The target is gamma-glutamylcyclotransferase from Rothia.

Target sequence: MGGSNHFLLAGKDERQEPATLEGAVLVDNGRFPYLLDSPEVLGTLDDVGAVRGALVHVDGTDWERVSAVLDELEGCSTEHPVDNRNLYNRLQREVTTASGKRELAWVYIPPVARQAELAELYPMIKSGDWMDRA

Starting minibinder sequence: MIGLTKREVEEAMKIFGAKSVAIIPWSDDEVVVIVRAPESTDPEDVRRAFEELARKHGARVDDVYLFGPAPDRSFPSENPKVLVVEAQ

Predicted complex (target, then binder):
Amino acid sequence: MGGSNHFLLAGKDERQEPATLEGAVLVDNGRFPYLLDSPEVLGTLDDVGAVRGALVHVDGTDWERVSAVLDELEGCSTEHPVDNRNLYNRLQREVTTASGKRELAWVYIPPVARQAELAELYPMIKSGDWMDRA
Amino acid sequence: MIGLTKREVEEAMKIFGAKSVAIIPWSDDEVVVIVRAPESTDPEDVRRAFEELARKHGARVDDVYLFGPAPDRSFPSENPKVLVVEAQ
């Protein structure tokens, strides 16, 4: 559910499983993570690992309603899911499950225009894992 | 518009042991509720509690989305229209 470390896939079932998204970092705003993956941000880092999160499977018959609810939660325009005026954009990224399966999932990511500022304001979660952010 | 308070939502959360709740204004008199709570939680109990609360404010609940307890307690919402309440 919601947040940059939850990846969404419409399919035949409803479940969650661990998954990783490579080529991104997490920063900690004190309450929740931001996933940042712009070339500008990544170019400042020596090592870019993976973000550890959850692949959330959503029943395809519910997807349109669920995605509309999540868009509202995240401040993303359903009509313009990639827009600098959104709080988050909704984009597709490839994630890898624990079994090694690769899925093209939906992810809420701050607009590229805001990512450098977020990276400067908030500390990086070196583990890439919100649950191991100490 | 819809005047639910953090305290009222916290009280409702205690009924189920909910970890996090997000209240999304959906229309002039509707809200959508997203809850993280124990997997044993009955979704109808959640709906009933938030419908009662919404009714006191002249509103109704359009949908409830119930998820099990995530390891993280935060809902990642910066949308100022959304009321986010987290358990201590």

All structures and binding outcomes here come from computational prediction, and none is measured.

Step 1 changes F to L at position 75 and V to P at position 82, and predicted affinity falls sharply relative to the starting design. Originally, these binder loop residues rest against the target's M1 and L73, respectively. The variant cannot be placed reliably, so neither change can be singled out.

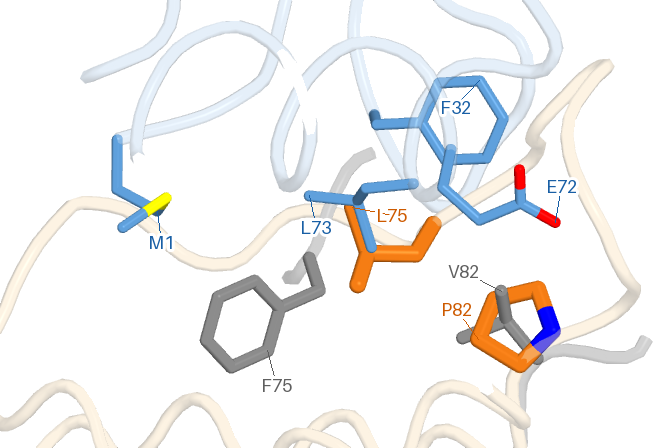
Changes at 75 and 82 overlaid on the earlier pose near target M1, F32, E72 and L73, with old side chains gray, new ones orange and target residues blue. Throughout, dashed lines are the polar contacts of just the one model drawn; only those that persist from model to model count as bonds in the text.

Step 2 models I to Y at position 24, which appears to impair binding severely. From the binder's first strand, I24 lies against the target's helical E72 and L73. No dependable pose emerges for Y24, whose ring may be too bulky here.

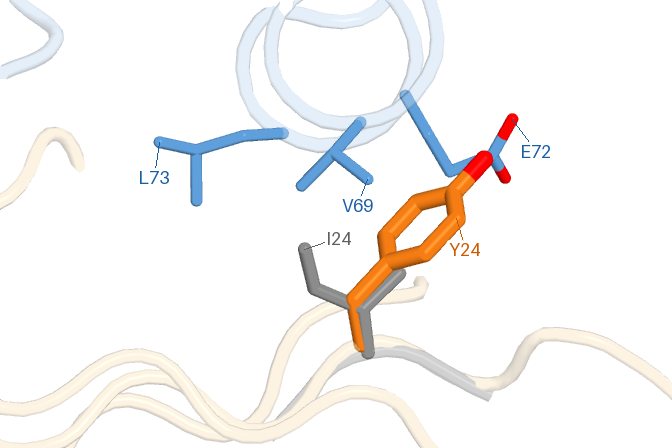
I to Y at 24, overlaid on the earlier pose near target V69, E72 and L73.

In step 3, I to M at position 24 is predicted to destabilize the complex. M24 keeps the contacts with target E72 and L73 and also reaches V69, while binder S77 loses its packing against L73. Together with step 2, this suggests that compact, branched isoleucine fits better than longer side chains.

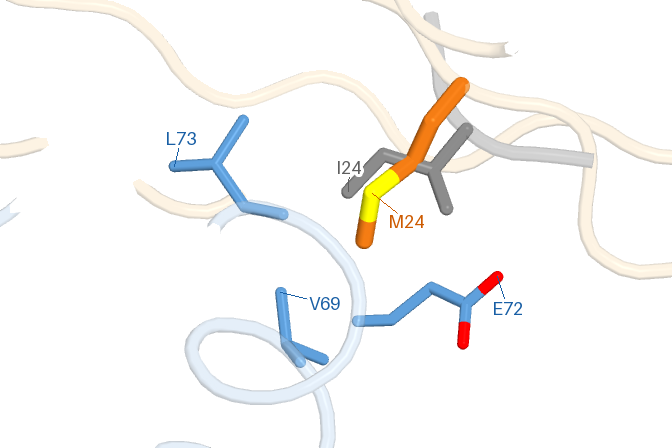
I to M at 24, with target V69, E72 and L73.

With P to H at position 76 in step 4, predicted affinity rises. In this binder loop, histidine keeps proline's contacts with target G2 and F32 but leaves G3. Binder R73 now meets target H6, and binder E78 hydrogen-bonds to target Y88, although other contacts lapse, including the salt bridge from binder K81 to target E72. Removing proline's backbone constraint may let the loop settle differently, provided the replacement fits. This becomes the best design so far.

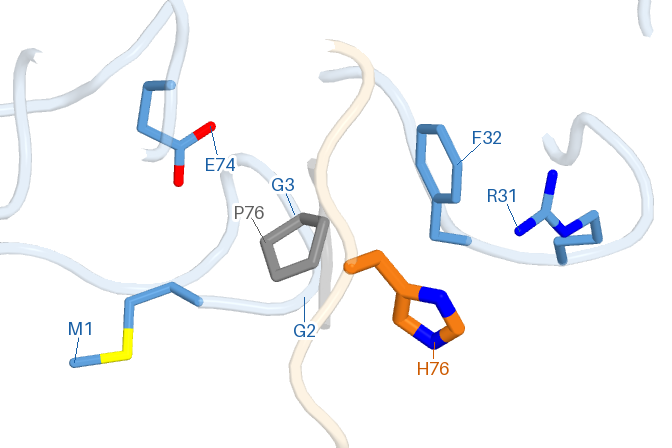
P to H at 76, with target M1, G2, G3, R31 and F32.

Step 5 models R to S at position 73 with E to Y at position 78, and binding appears greatly impaired. Beforehand, binder R73 hydrogen-bonds to target N5 and touches H6. Binder E78 lies against target F32 and Y34, hydrogen-bonds to Y34 and Y88, and pairs with R114. The variant has no reliable pose, and losing that polar network is a plausible cause, though not an isolated one.

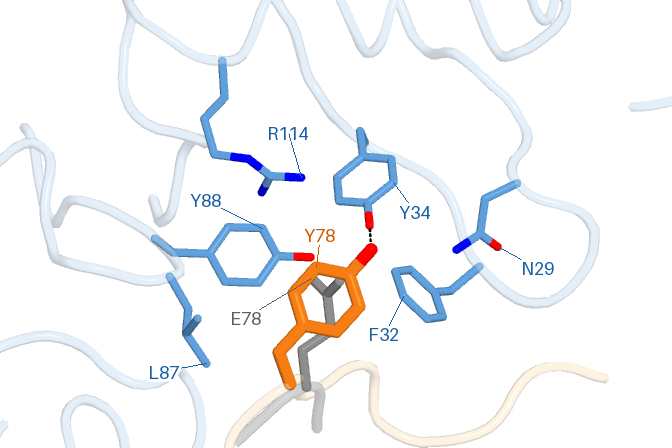
E to Y at 78, with target F32, Y34, Y88 and R114.

In step 6, I to M at position 34 with S to M at position 77 strongly destabilizes the predicted complex. Binder residue 34, in the second strand, switches from target V69 to L70. Binder residue 77 trades a hydrogen bond to the target's L73 backbone for contact with R31 and F32. Methionine lacks serine's hydroxyl, but either change could be responsible.

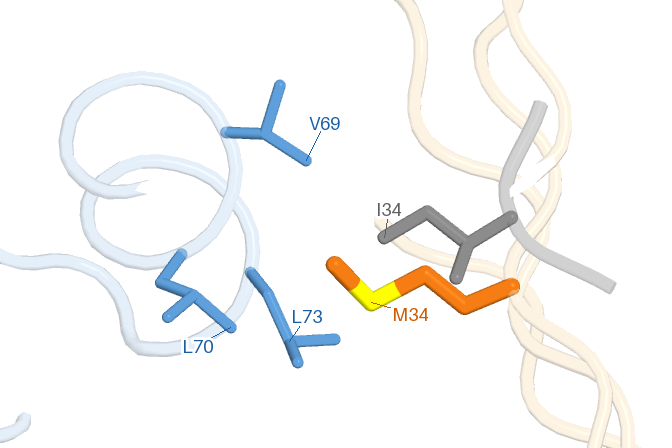
I to M at 34, with target V69, L70 and L73.

For W to V at position 26 in step 7, predicted affinity falls. The binder's tryptophan spreads across target R65, A68, V69 and E72, whereas valine only grazes V69. Binder I34 also loses V69. A small side chain probably leaves too much of this helix uncovered.

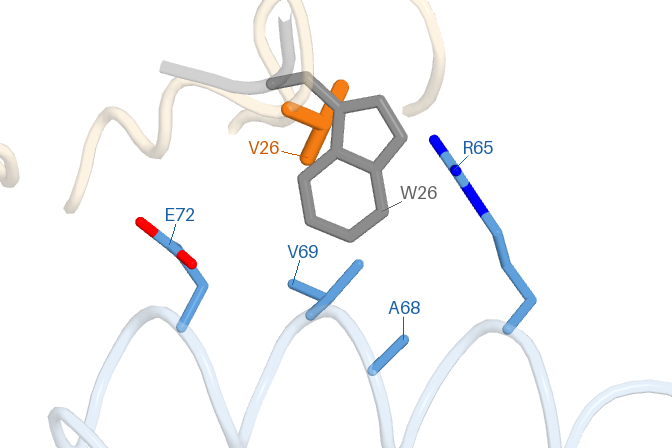
W to V at 26, with target R65, A68, V69 and E72.

Step 8 models D to L at position 72 with V to H at position 82, which appears to impair binding. Binder residue 72 moves from target M131 to H6, and H82 keeps target L73 while adding a hydrogen bond to E72. However, binder R73, H76 and E78 lose packing against target H6, G2 and Y34, respectively, which may outweigh the gains.

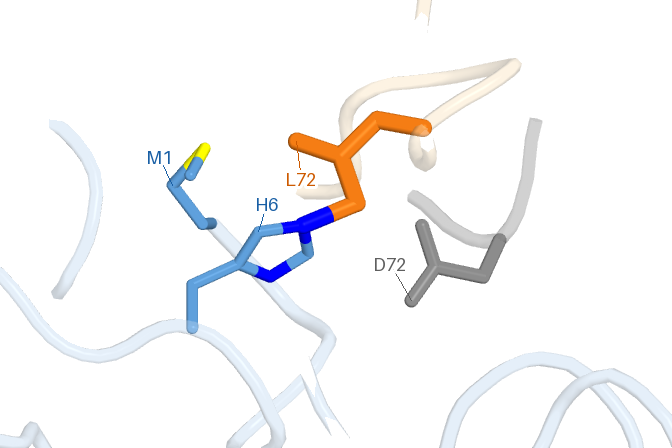
D to L at 72, with the old binder overlaid on the new pose near target M1 and H6.

In step 9, H to Y at position 76 is predicted to destabilize the complex greatly. Binder H76 sits against target G2 and F32, but the tyrosine variant cannot be positioned with confidence. The gain in step 4 therefore seems to depend on histidine's size or polarity as well as any added backbone freedom.

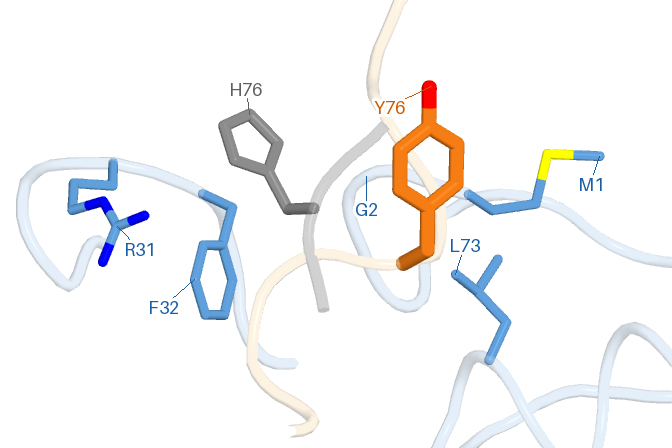
H to Y at 76, overlaid on the earlier pose near target M1, G2, R31 and F32.

With A to L at position 22 and D to S at position 72 in step 10, predicted affinity drops steeply. Binder A22 had only brushed target L73, and binder D72 had touched target M131. Leucine might crowd the first strand, but without a trustworthy pose the cause remains open.

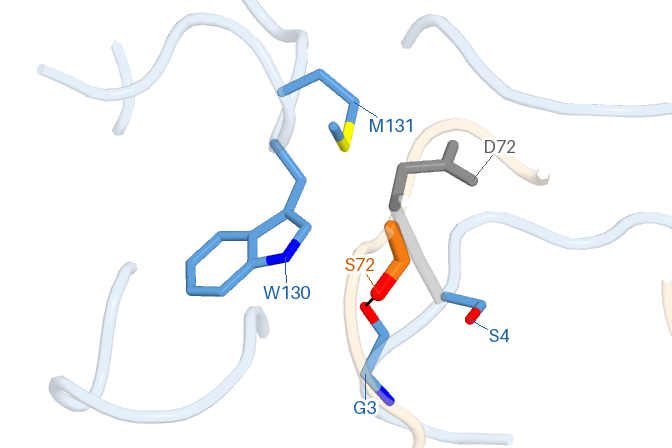
D to S at 72, with target G3, S4, W130 and M131.

Step 11 models W to Y at position 26 with D to N at position 63, and binding appears much weaker. Tryptophan's broad coverage of the target helix disappears, as does the salt bridge from binder D63 to target R65. Both replacements merely skim R65. The smaller ring and the lost charge may each contribute.

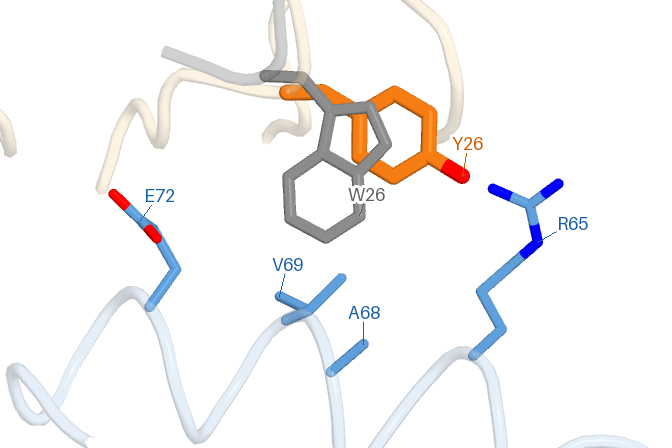
W to Y at 26, with target R65, A68, V69 and E72.

In step 12, F to I at position 67 leaves the predicted stability of the complex about unchanged. Binder F67 touches target M1, whereas I67 has no lasting partner. The pose shifts, and new contacts may compensate: binder H76 hydrogen-bonds to the target's R31 backbone, and binder N79 meets target G75. The change is not kept.

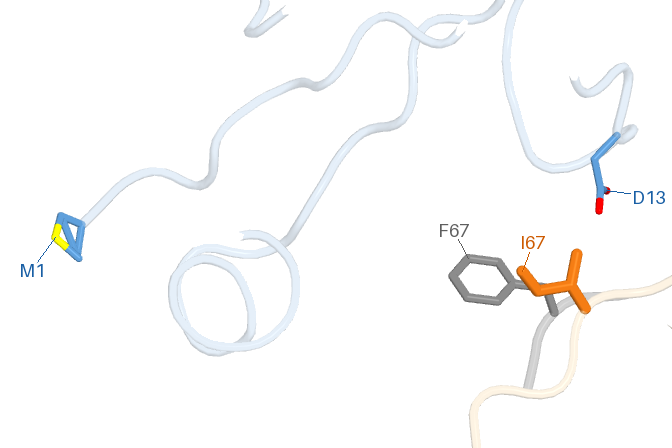
F to I at 67, with target M1 and D13.

For A to P at position 22 in step 13, predicted affinity falls sharply. The binder adopts a different pose, with P22 against target V66 where alanine had been at the edge of L73. Proline lacks a backbone amide hydrogen and may distort the strand.

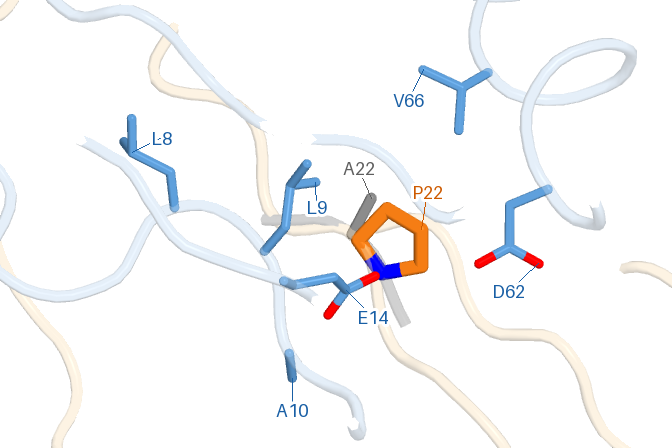
A to P at 22, with the old binder overlaid on the new pose near target L8, L9, A10 and V66.

Step 14 models D to E at position 62 with R to Q at position 73, which appears to enhance binding. Binder E62 preserves the salt bridge to target R65 with a longer side chain, while Q73 gives up arginine's contacts with target N5 and H6. Binder P71 replaces D72 against target M131, and binder S77 regains packing with target L73. These contacts do not clearly explain the gain or assign it to either change. Both are kept in the best design so far.

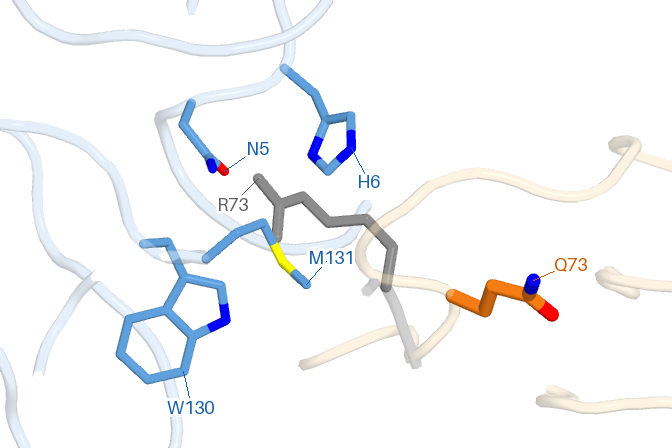
R to Q at 73, with target N5, H6, W130 and M131.

In step 15, E to F at position 78 strongly destabilizes the predicted complex. Binder F78 nestles among target F32, Y34, L87 and Y88 but cannot make glutamate's hydrogen bonds to Y34 and Y88. Consistent with step 5, this aromatic site seems to need a carboxylate more than another ring.

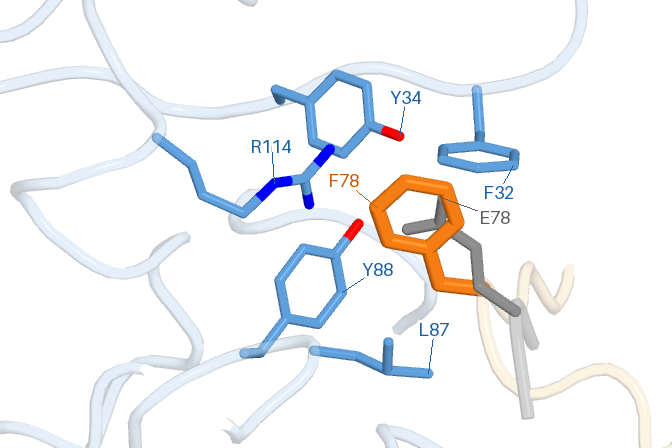
E to F at 78, with target F32, Y34, L87, Y88 and R114.

With D to Y at position 63 and N to L at position 79 in step 16, predicted affinity is far lower. Binder D63 had paired with target R65, and binder N79 had hydrogen-bonded to the target's E72 backbone. No credible pose results, and either polar loss could matter.

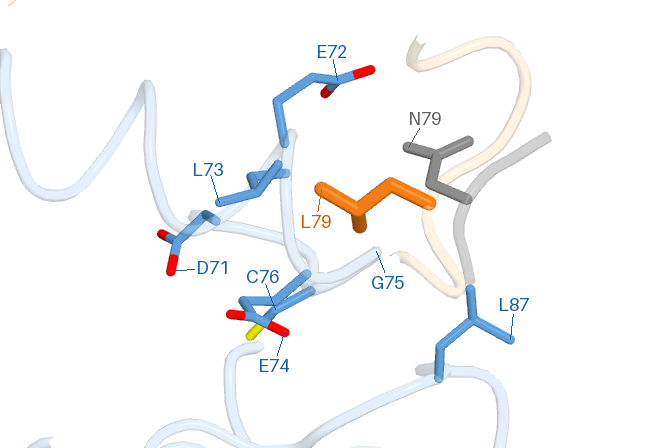
N to L at 79, overlaid on the earlier pose near target E72, L73, G75 and L87.

Step 17 models I to H at position 34, which appears to impair binding severely. Isoleucine's nonpolar contact with target V69 gives way to a hydrogen bond to the target's L73 backbone, in a different pose. Considering step 6 as well, this position seems to favor a branched aliphatic side chain.

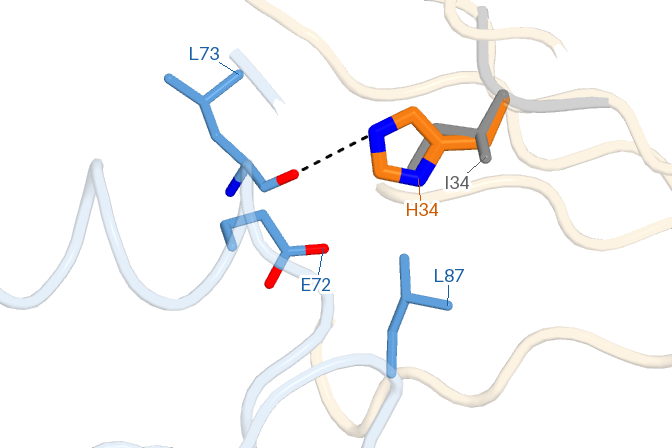
I to H at 34, with the old binder overlaid on the new pose near target E72, L73 and L87.

In step 18, I to M at position 24 with P to M at position 25 is predicted to destabilize the complex greatly. Binder M24 again touches target V69, E72 and L73, while M25 loses proline's marginal contact with E72. The penalty exceeds that in step 3, hinting that P25 helps shape the strand, though the parent designs differ.

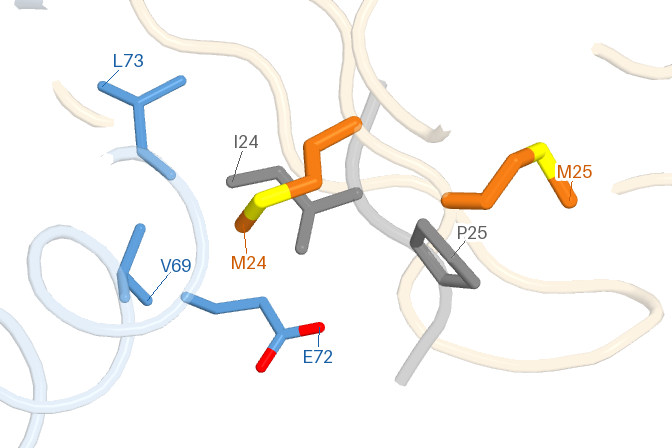
I to M at 24 and P to M at 25, with target V69, E72 and L73.

For Y to I at position 65 in step 19, predicted affinity rises. In the binder's third strand, isoleucine keeps the contacts with target V66 and V69 and drops tyrosine's hydrogen bond to R65. Binder D63 now packs against target R65, and binder W26 against target E72. A smaller aliphatic residue may suit the valines and let its neighbors approach the helix. The change is kept.

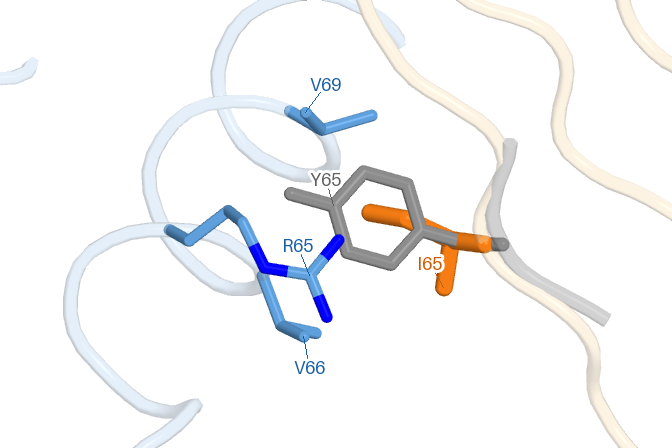
Y to I at 65, with target R65, V66 and V69.

The best design overall carries E62, I65, Q73 and H76. It has a confidently modeled interface and is predicted to bind far better than the starting design.

Final sequence: MIGLTKREVEEAMKIFGAKSVAIIPWSDDEVVVIVRAPESTDPEDVRRAFEELARKHGARVEDVILFGPAPDQSFHSENPKVLVVEAQ

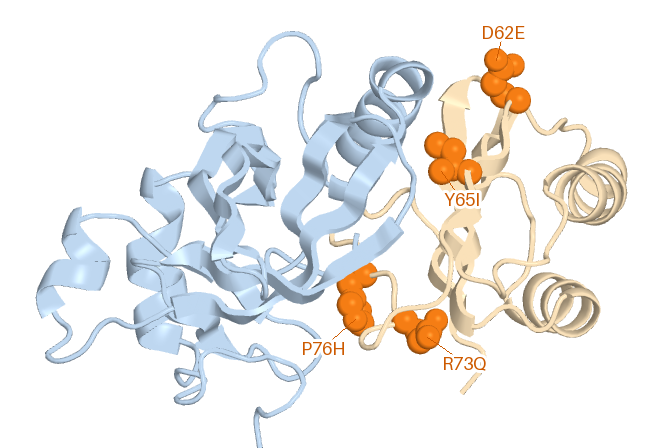
The final complex, with the target pale blue, the binder pale orange and side chains that differ from the start as orange spheres.

The predictions favor a binder that covers the target's helical V66, V69 and L73 with branched nonpolar side chains, supplied by I24, V32, I34, I65 and V82. They also favor a broad tryptophan at binder position 26 and an acidic residue at 63 facing target R65.

In the binder loop, they favor histidine at 76 beside target G2 and F32, and glutamate at 78 engaging target Y34, Y88 and R114. Small polar residues at 77 and 79 bond to the target backbone, although these positions, like 63, are changed only in combination. Binder position 67 tolerates isoleucine, and arginine at 73 appears dispensable.

The predictions disfavor longer side chains at binder position 24, smaller ones at 26, histidine at 34, tyrosine at 76, aromatic rings at 78 and proline at 22. Extra contacts alone do not ensure better predicted binding, particularly when they cost a polar network.